The binder covers a patch of an ASCH domain-containing protein where a short helix near the N-terminus runs into a loop, with the C-terminal tail alongside. This surface offers hydrophobic side chains, exposed backbone and acidic groups. The binder is an antibody Fv.

Target: MKTLKFAHQFVPLIVSGEKTSTWRLFDDKNLKEGDELLLVDKETDENFAKAEIVSMKEKKLAEIEGADYEGHEMYKNKEKMYEALRGYYGKEAGPDTTVKIIKFRLFSK

Starting design: VH: EVQLVESGGGLIQPGGSLRLSCAASGLTVDEKGISWVRQAPGKGLEWVSVIATGDRIYYADSVKGRFTISRDNSKNTLYLQMNSLRAEDTAVYYCARFAKGSSSWGQGTLVTVSS VL: DIQMTQSPSSLSASVGDRVTITCQASQDIKNSLNWYQQKPGKAPKLLIYDADSLQTGVPSRFSGSGSGTDFTFTISSLQPEDIATYYCQQFYSIPVTFGQGTRLEIK

Folding the sequences together gives this model.
Amino acid sequence: MKTLKFAHQFVPLIVSGEKTSTWRLFDDKNLKEGDELLLVDKETDENFAKAEIVSMKEKKLAEIEGADYEGHEMYKNKEKMYEALRGYYGKEAGPDTTVKIIKFRLFSK
Amino acid sequence: EVQLVESGGGLIQPGGSLRLSCAASGLTVDEKGISWVRQAPGKGLEWVSVIATGDRIYYADSVKGRFTISRDNSKNTLYLQMNSLRAEDTAVYYCARFAKGSSSWGQGTLVTVSS
Amino acid sequence: DIQMTQSPSSLSASVGDRVTITCQASQDIKNSLNWYQQKPGKAPKLLIYDADSLQTGVPSRFSGSGSGTDFTFTISSLQPEDIATYYCQQFYSIPVTFGQGTRLEIK
């Protein structure tokens, strides 16, 4: 079972079903469709849910478009998107960076 | 379009029980967390309970042990079973979905707890 | 639980005035703060989400700012239809909590 960490502010959104997608840069876990996930609150280290990856696709960040936001937080524009992702991944995140767009479904508790 | 419709409110004596219903359309109740939020007459909003995805259930401390949230997926409806009612439970009860960039609220149903 | 404190509790202003309402969280909630408008007898309506993002269909005279613990809601030029009670709400942690509300009236 692979572990994914989320910023605390996303935990209520994931649990409520409002966030069903996560974008991952520089994937060192080789995330694939069908993988089982343990979801962890990055700030408390609490395991808050288990999930399954139901789909995965890859794009450059510059190529993100409307359909790619399904179940994911919106950004005001591309510059705000890069700013947010640099906060998670560092200054190397930019328009030419590949992102895995992962959709997941929570298992029942 | 999401619609949430509450029902089951009424007048009840202290210590009594009442079950509220929230019928949903435009969303599936087992896929989205739906909360109960109450508002005492002339007062502010108070979150009461949520049943979230995968039957993850949370309660406000003020109702824990007395109220039970549940859902019936076949009717696309959620319920709030309220036991051991007190005068301070008097409120309009809303069901609500909190989404980023949107929220949906029912019209509310009035519960009055009075002797 | 995260306590949300609004100021003022009530406010009177004239049409055309700039109106400011503040909200303080008992801990850092980043930008996970929403603002709602509630008119008498109606359910609350979302105006601002994520502290400063305007909900679709909401007039541009409404705005929000702040992060961390201190947040501000502004009506740049008050209109008669803006008579309502306004609530802040955090969605940083469960349980979700609301400010006590600010009742806005026209002089």

Binder residues carry H: or L: for the heavy or light chain, target residues have no prefix, and numbering is sequential along each chain. All structures and outcomes here come from computation rather than laboratory measurement.

At the start, the light chain's third binding loop, CDR-L3, lies along the helix from His8 to Leu13. The heavy chain hydrogen-bonds to the backbone of Val15, Ser16 and Gly17, and H:Arg97 forms a salt bridge with Glu18. Each candidate is built on and compared with the best so far, called the working design.

## Candidate 1: H:Asp55

With H:aspartate 55 to leucine, the modelled complex seems more loosely bound. The aspartate, in CDR-H2, only grazes Lys109, and the leucine variant cannot be placed reliably. So marginal a contact does not explain the loss, and the aspartate stays.

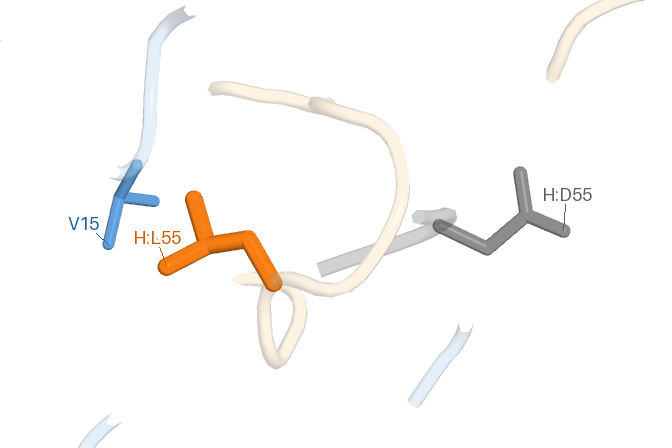
H:aspartate 55 to leucine, overlaid on the earlier pose, with the old side chain gray, the new one orange and target Val15 blue. Only one of the repeated predictions is pictured each time, with dashes for its possible hydrogen bonds; only those that persist from model to model count as bonds in the text.

## Candidate 2: H:Lys100

Changing H:lysine 100 to leucine is predicted to improve recognition of the target. This CDR-H3 lysine rests against Leu13 alone, whereas leucine also reaches Glu18, Gly71 and His72. H:Arg97 takes over from H:Ala99 in packing against Glu18, and L:Lys30 meets Gln9. A branched, uncharged side chain appears to fit better between the helix and the neighboring loops. The substitution joins the working design.

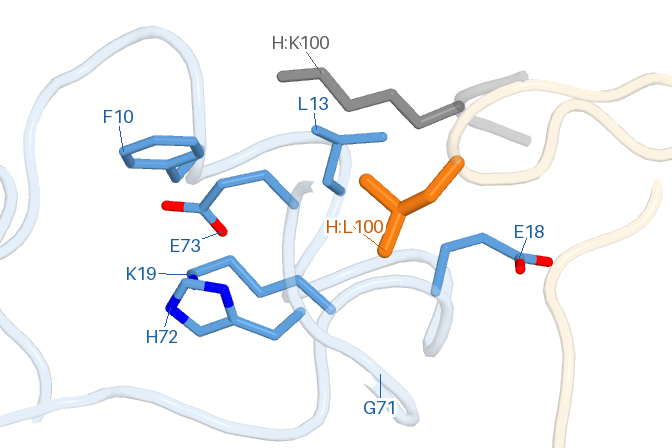
H:lysine 100 to leucine, among target residues including Leu13, Glu18, Gly71 and His72.

## Candidate 3: H:Gly54

In this binder, H:glycine 54 to leucine boosts predicted binding. The glycine's backbone hydrogen bond with Lys109 gives way to packing against Leu106, Phe107 and Ser108. Nearby in CDR-H2, H:Arg56 moves its hydrogen bond from the backbone of Phe107 to that of Phe48. Burying more of the tail probably outweighs the packing lost between H:Tyr58 and Val15 and between L:Phe91 and Leu13. This leucine is carried forward too.

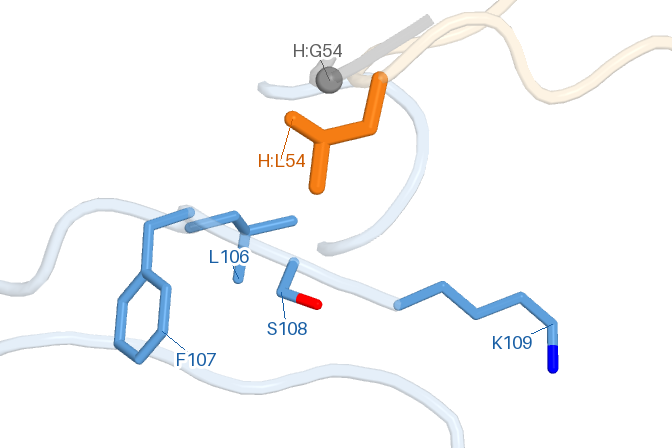
H:glycine 54 to leucine, beside target Leu106, Phe107, Ser108 and Lys109.

## Candidate 4: H:Thr53 and L:Lys30

For the variant combining H:threonine 53 to leucine with L:lysine 30 to serine, binding is expected to remain about the same. H:Leu53 keeps the backbone-to-backbone bond with Val15, but trades threonine's second hydrogen bond for packing against Val15, Ser16, Gly17 and Leu106. L:Ser30 hydrogen-bonds to Gln9, where the lysine had packed.

Elsewhere, L:Asn31 bonds to Gln9, H:Leu54 reaches Lys109 and L:Phe91 regains Leu13, while H:Ala52 leaves Val15. Gains and losses may cancel, and the pair is set aside.

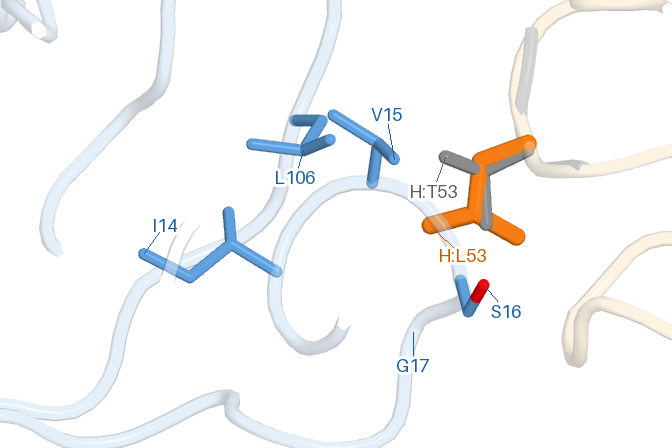
H:threonine 53 to leucine, with target Ile14 through Gly17 and Leu106.

## Candidate 5: L:Lys30

On its own, L:lysine 30 to serine leaves predicted affinity essentially intact. This CDR-L1 position again exchanges packing against Gln9 for a hydrogen bond to it. Either way of meeting the glutamine seems adequate, and the working design keeps its lysine.

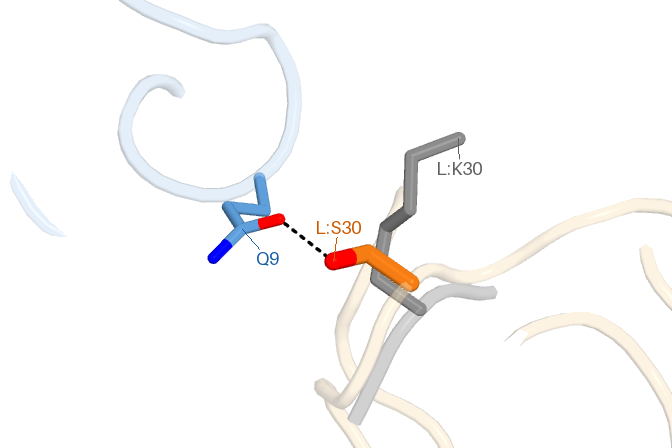
L:lysine 30 to serine, next to target Gln9.

## Candidate 6: H:Phe98

For H:phenylalanine 98 to tryptophan, computed binding goes down. The CDR-H3 phenylalanine only skims Glu18, and tryptophan merely brushes Glu18 and Leu13, although H:Leu54 picks up Lys109. These contacts do not account for the decline, but the larger ring may be awkward within the antibody itself. Phenylalanine remains.

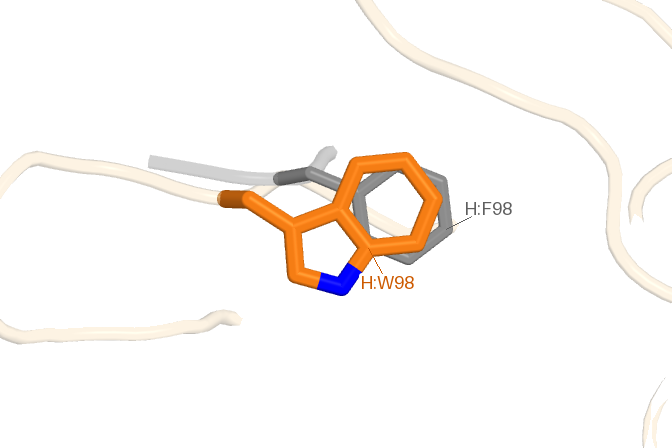
H:phenylalanine 98 to tryptophan, with no target residue close enough to draw.

## Candidate 7: L:Ile94

With L:isoleucine 94 to valine, the modelled complex seems about as tightly bound. Both side chains sit against Pro12, and L:Phe91 recovers its contact with Leu13. The proline ring is apparently served well enough by a hydrophobic partner one carbon smaller. The working design is unchanged.

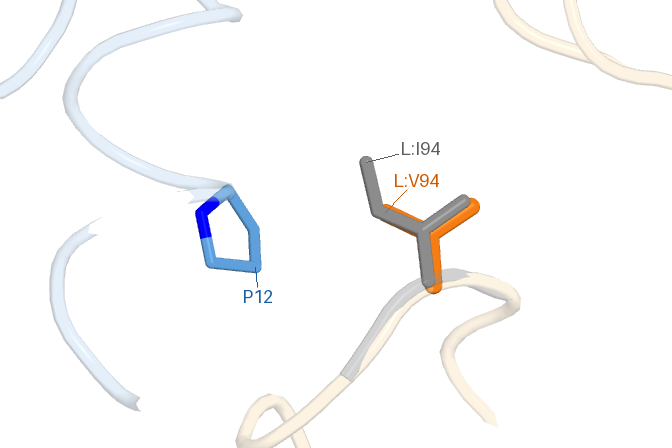
L:isoleucine 94 to valine, beside target Pro12.

## Candidate 8: H:Leu100

Changing H:leucine 100 to glutamate is predicted to make recognition deteriorate sharply. Leucine nestles among Leu13, Glu18, Gly71, His72 and Glu73, while the variant has no dependable binding arrangement. A negative charge near two target glutamates, together with the loss of hydrophobic packing, is a plausible cause. Leucine stays.

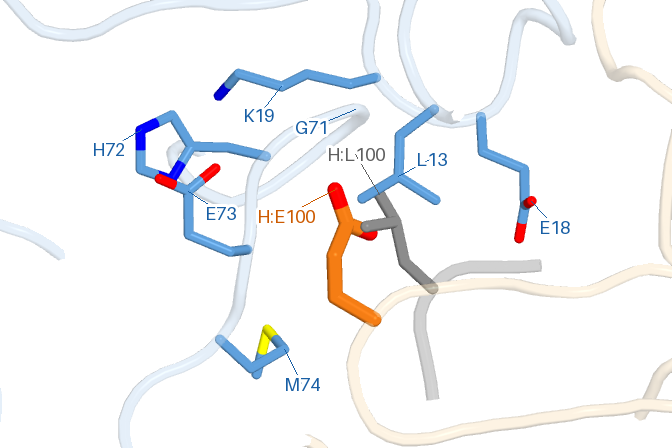
H:leucine 100 to glutamate, with target residues including Leu13, Glu18, His72 and Glu73.

## Candidate 9: H:Leu54 and H:Tyr58

Together, H:leucine 54 to alanine and H:tyrosine 58 to glutamine reduce predicted binding. Alanine retains Ser108 but loses Leu106 and Phe107, and glutamine gives up the tyrosine's faint touch on Val15. H:Arg56 switches back from Phe48 to Phe107, and H:Ala99 returns to Glu18. Thinner coverage of the tail could explain the drop, though the two effects cannot be separated. Neither substitution is kept.

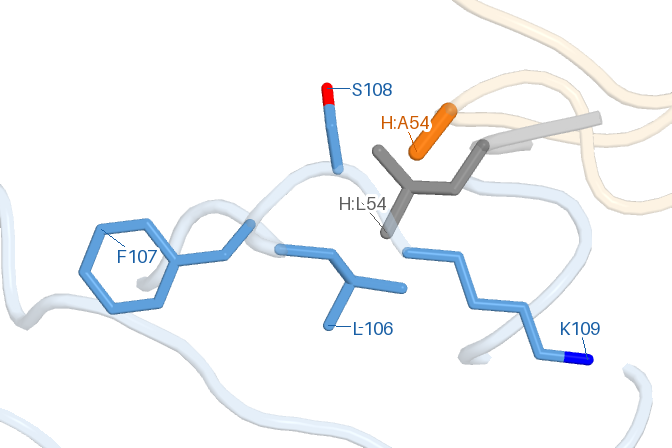
H:leucine 54 to alanine, alongside target Leu106 through Lys109.

## Candidate 10: H:Glu31

For the H:glutamate 31 to proline variant, binding is expected to deteriorate severely. The glutamate has only glancing contact with Ser16 and Gly17, yet the variant's placement becomes uncertain. Proline restricts the backbone and may distort CDR-H1, whose next two residues hydrogen-bond to the target. The substitution is dropped.

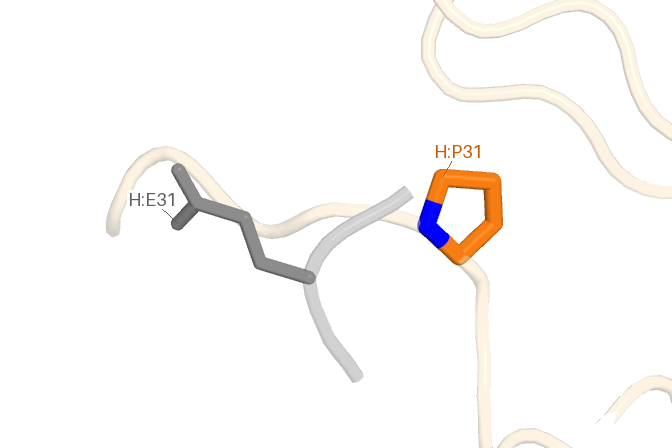
H:glutamate 31 to proline, overlaid on the earlier pose, with no target residue near enough to show.

## Candidate 11: L:Ser93

The L:serine 93 to histidine substitution has little effect on predicted affinity. Histidine preserves the hydrogen bond to His8 and adds packing there, while L:Tyr92 gains a backbone hydrogen bond to the same residue. The extra contacts bring no evident benefit, so serine remains.

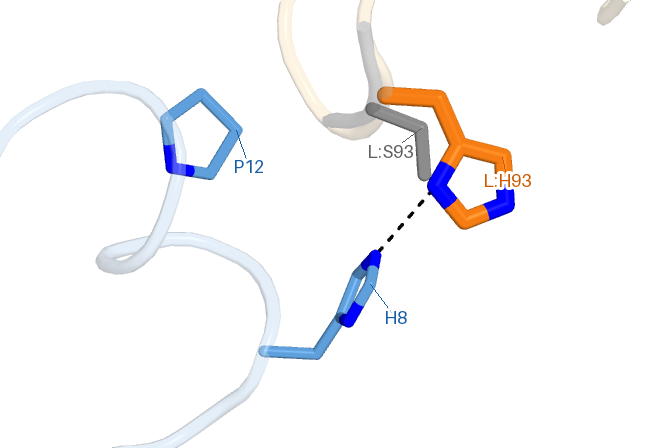
L:serine 93 to histidine, near target His8 and Pro12.

## Candidate 12: L:Tyr92

For L:tyrosine 92 to methionine, computed binding falls steeply. Tyrosine lies against His8 and Gln9 and hydrogen-bonds to Glu43, whereas the methionine variant yields no trustworthy pose. A flexible side chain with neither ring nor hydroxyl probably cannot do both jobs. Tyrosine is retained.

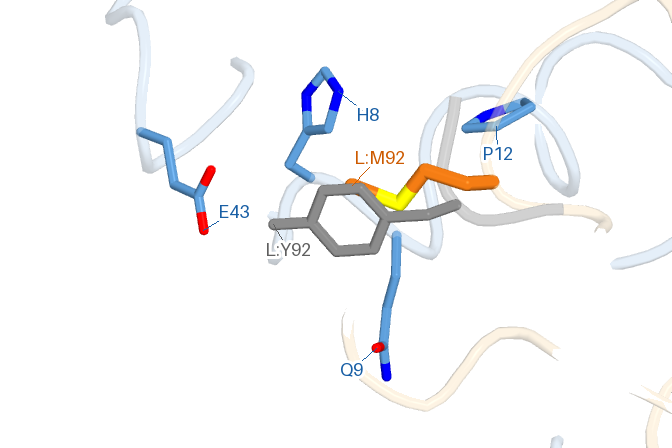
L:tyrosine 92 to methionine, with target His8, Gln9, Pro12 and Glu43.

## Candidate 13: H:Lys32

With H:lysine 32 to phenylalanine, the modelled complex seems far more loosely bound. Lysine hydrogen-bonds to the backbone of Gly17, and once it is replaced the binder's position is unclear. Phenylalanine's bulky ring cannot donate such a bond, which likely makes it a poor partner for exposed backbone. Lysine stays.

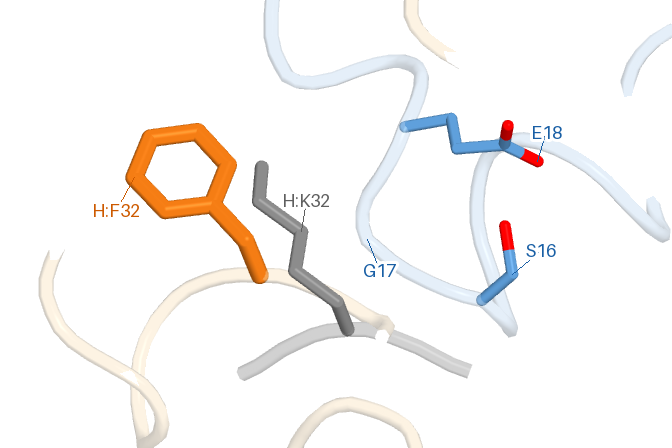
H:lysine 32 to phenylalanine, beside target Ser16, Gly17 and Glu18.

## Candidate 14: L:Tyr92 again

Changing L:tyrosine 92 to tryptophan is predicted to weaken recognition. Tryptophan still covers His8 and Gln9 and adds hydrogen bonds to His8, but it only packs against Glu43, and L:Ser93 loses its own bond to His8. The decline is milder than with methionine, suggesting that a ring helps and that tyrosine's bond to Glu43 matters too. Tryptophan is not adopted.

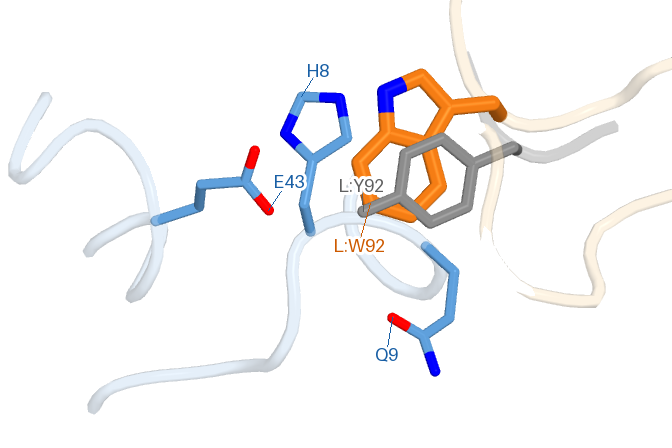
L:tyrosine 92 to tryptophan, with target His8, Gln9 and Glu43.

## Candidate 15: H:Thr53

In this binder, H:threonine 53 to tryptophan greatly reduces predicted binding. The backbone-to-backbone bond with Val15 survives, the second hydrogen bond disappears, and the ring lies against Leu106 and Phe107. Leucine lost that same bond in candidate 4 without an overall penalty, so the likelier problem is a bulky ring that lacks leucine's packing along Val15 to Gly17. The substitution is discarded.

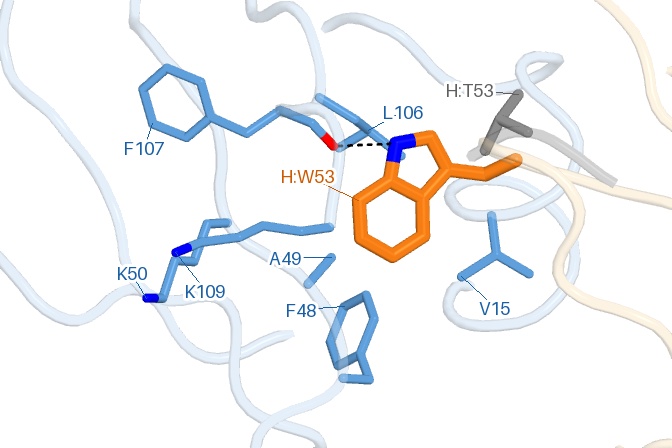
H:threonine 53 to tryptophan, among target residues including Val15, Phe48, Leu106 and Phe107.

## Candidate 16: H:Leu54 and H:Arg97

For the variant pairing H:leucine 54 to asparagine with H:arginine 97 to threonine, binding is expected to be much weaker. It removes both the leucine that covers Leu106 through Ser108 and the arginine that packs and pairs its charge with Glu18, and no reliable pose emerges. Either loss could be responsible, or both, and the working design stands.

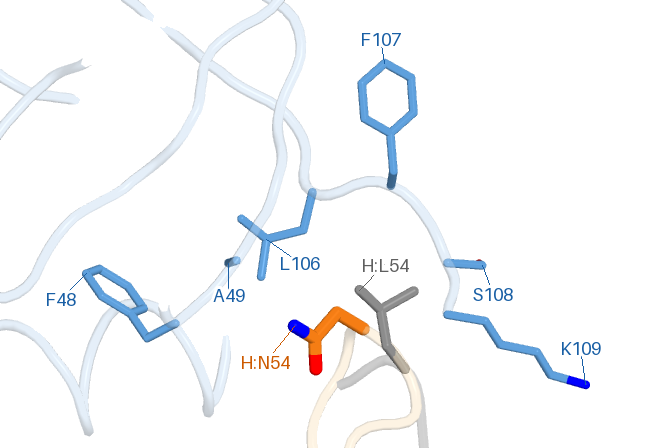
H:leucine 54 to asparagine, with target Phe48, Ala49 and Leu106 through Lys109.

## Candidate 17: H:Thr53 and L:Pro95

Combining H:threonine 53 to leucine with L:proline 95 to arginine boosts predicted affinity. H:Leu53 again keeps one of threonine's two bonds to Val15 and packs against Val15, Ser16, Gly17 and Leu106. Neither L:Pro95 nor L:Arg95 has a lasting contact with the target. L:Asn31 gains a bond to Gln9, while H:Leu54 releases Leu106 and H:Arg56 stops packing against Val15 and Lys109.

The same leucine brought no gain in candidate 4, so the arginine may act indirectly, perhaps through the shape of CDR-L3. Neither substitution is tested alone, however, and the credit belongs to the pair. Both are kept.

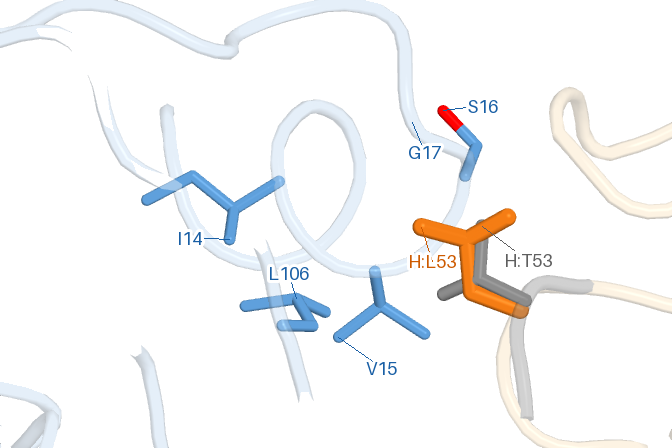
H:threonine 53 to leucine, beside target Ile14, Val15, Ser16, Gly17 and Leu106.

## What this target wants

Candidate 17 is the best design overall and is predicted to bind far better than the start. It carries the new residues H:Leu53, H:Leu54, H:Leu100 and L:Arg95.

Final design: VH: EVQLVESGGGLIQPGGSLRLSCAASGLTVDEKGISWVRQAPGKGLEWVSVIALLDRIYYADSVKGRFTISRDNSKNTLYLQMNSLRAEDTAVYYCARFALGSSSWGQGTLVTVSS VL: DIQMTQSPSSLSASVGDRVTITCQASQDIKNSLNWYQQKPGKAPKLLIYDADSLQTGVPSRFSGSGSGTDFTFTISSLQPEDIATYYCQQFYSIRVTFGQGTRLEIK

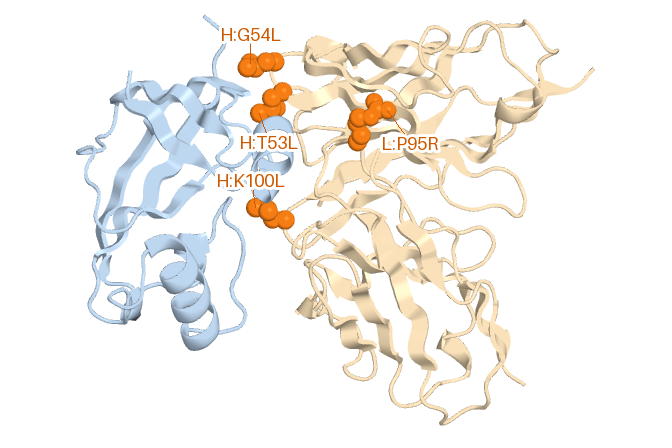
The final complex, with the target pale blue, the binder pale orange and side chains that differ from the start as orange spheres.

The predictions favor medium-sized hydrophobic side chains around a set of polar anchors. The clearest cases are H:Leu100, between Leu13 and the Gly71 to His72 loop, and H:Leu54, against the C-terminal tail. H:Leu53 at the end of the helix is favored in combination with L:Arg95.

The anchors to preserve are a hydrogen-bond donor at H:Lys32 for Gly17, the backbone bonds from H:Gly33 to Ser16 and H:Leu53 to Val15, and the ring and hydroxyl of L:Tyr92 for His8, Gln9 and Glu43. The positive charge of H:Arg97 opposite Glu18 also looks worth keeping, though it is only replaced as part of a pair. L:Lys30, L:Ser93 and L:Ile94 each tolerate the alternative tried.

The predictions disfavor a negative charge at H:100, proline at H:31, leucine at H:55, phenylalanine at H:32, methionine at L:92, and tryptophan at H:53, H:98 or L:92. Extra bulk or extra contacts are not enough on this surface, and even residues that hardly meet the target can be costly to change.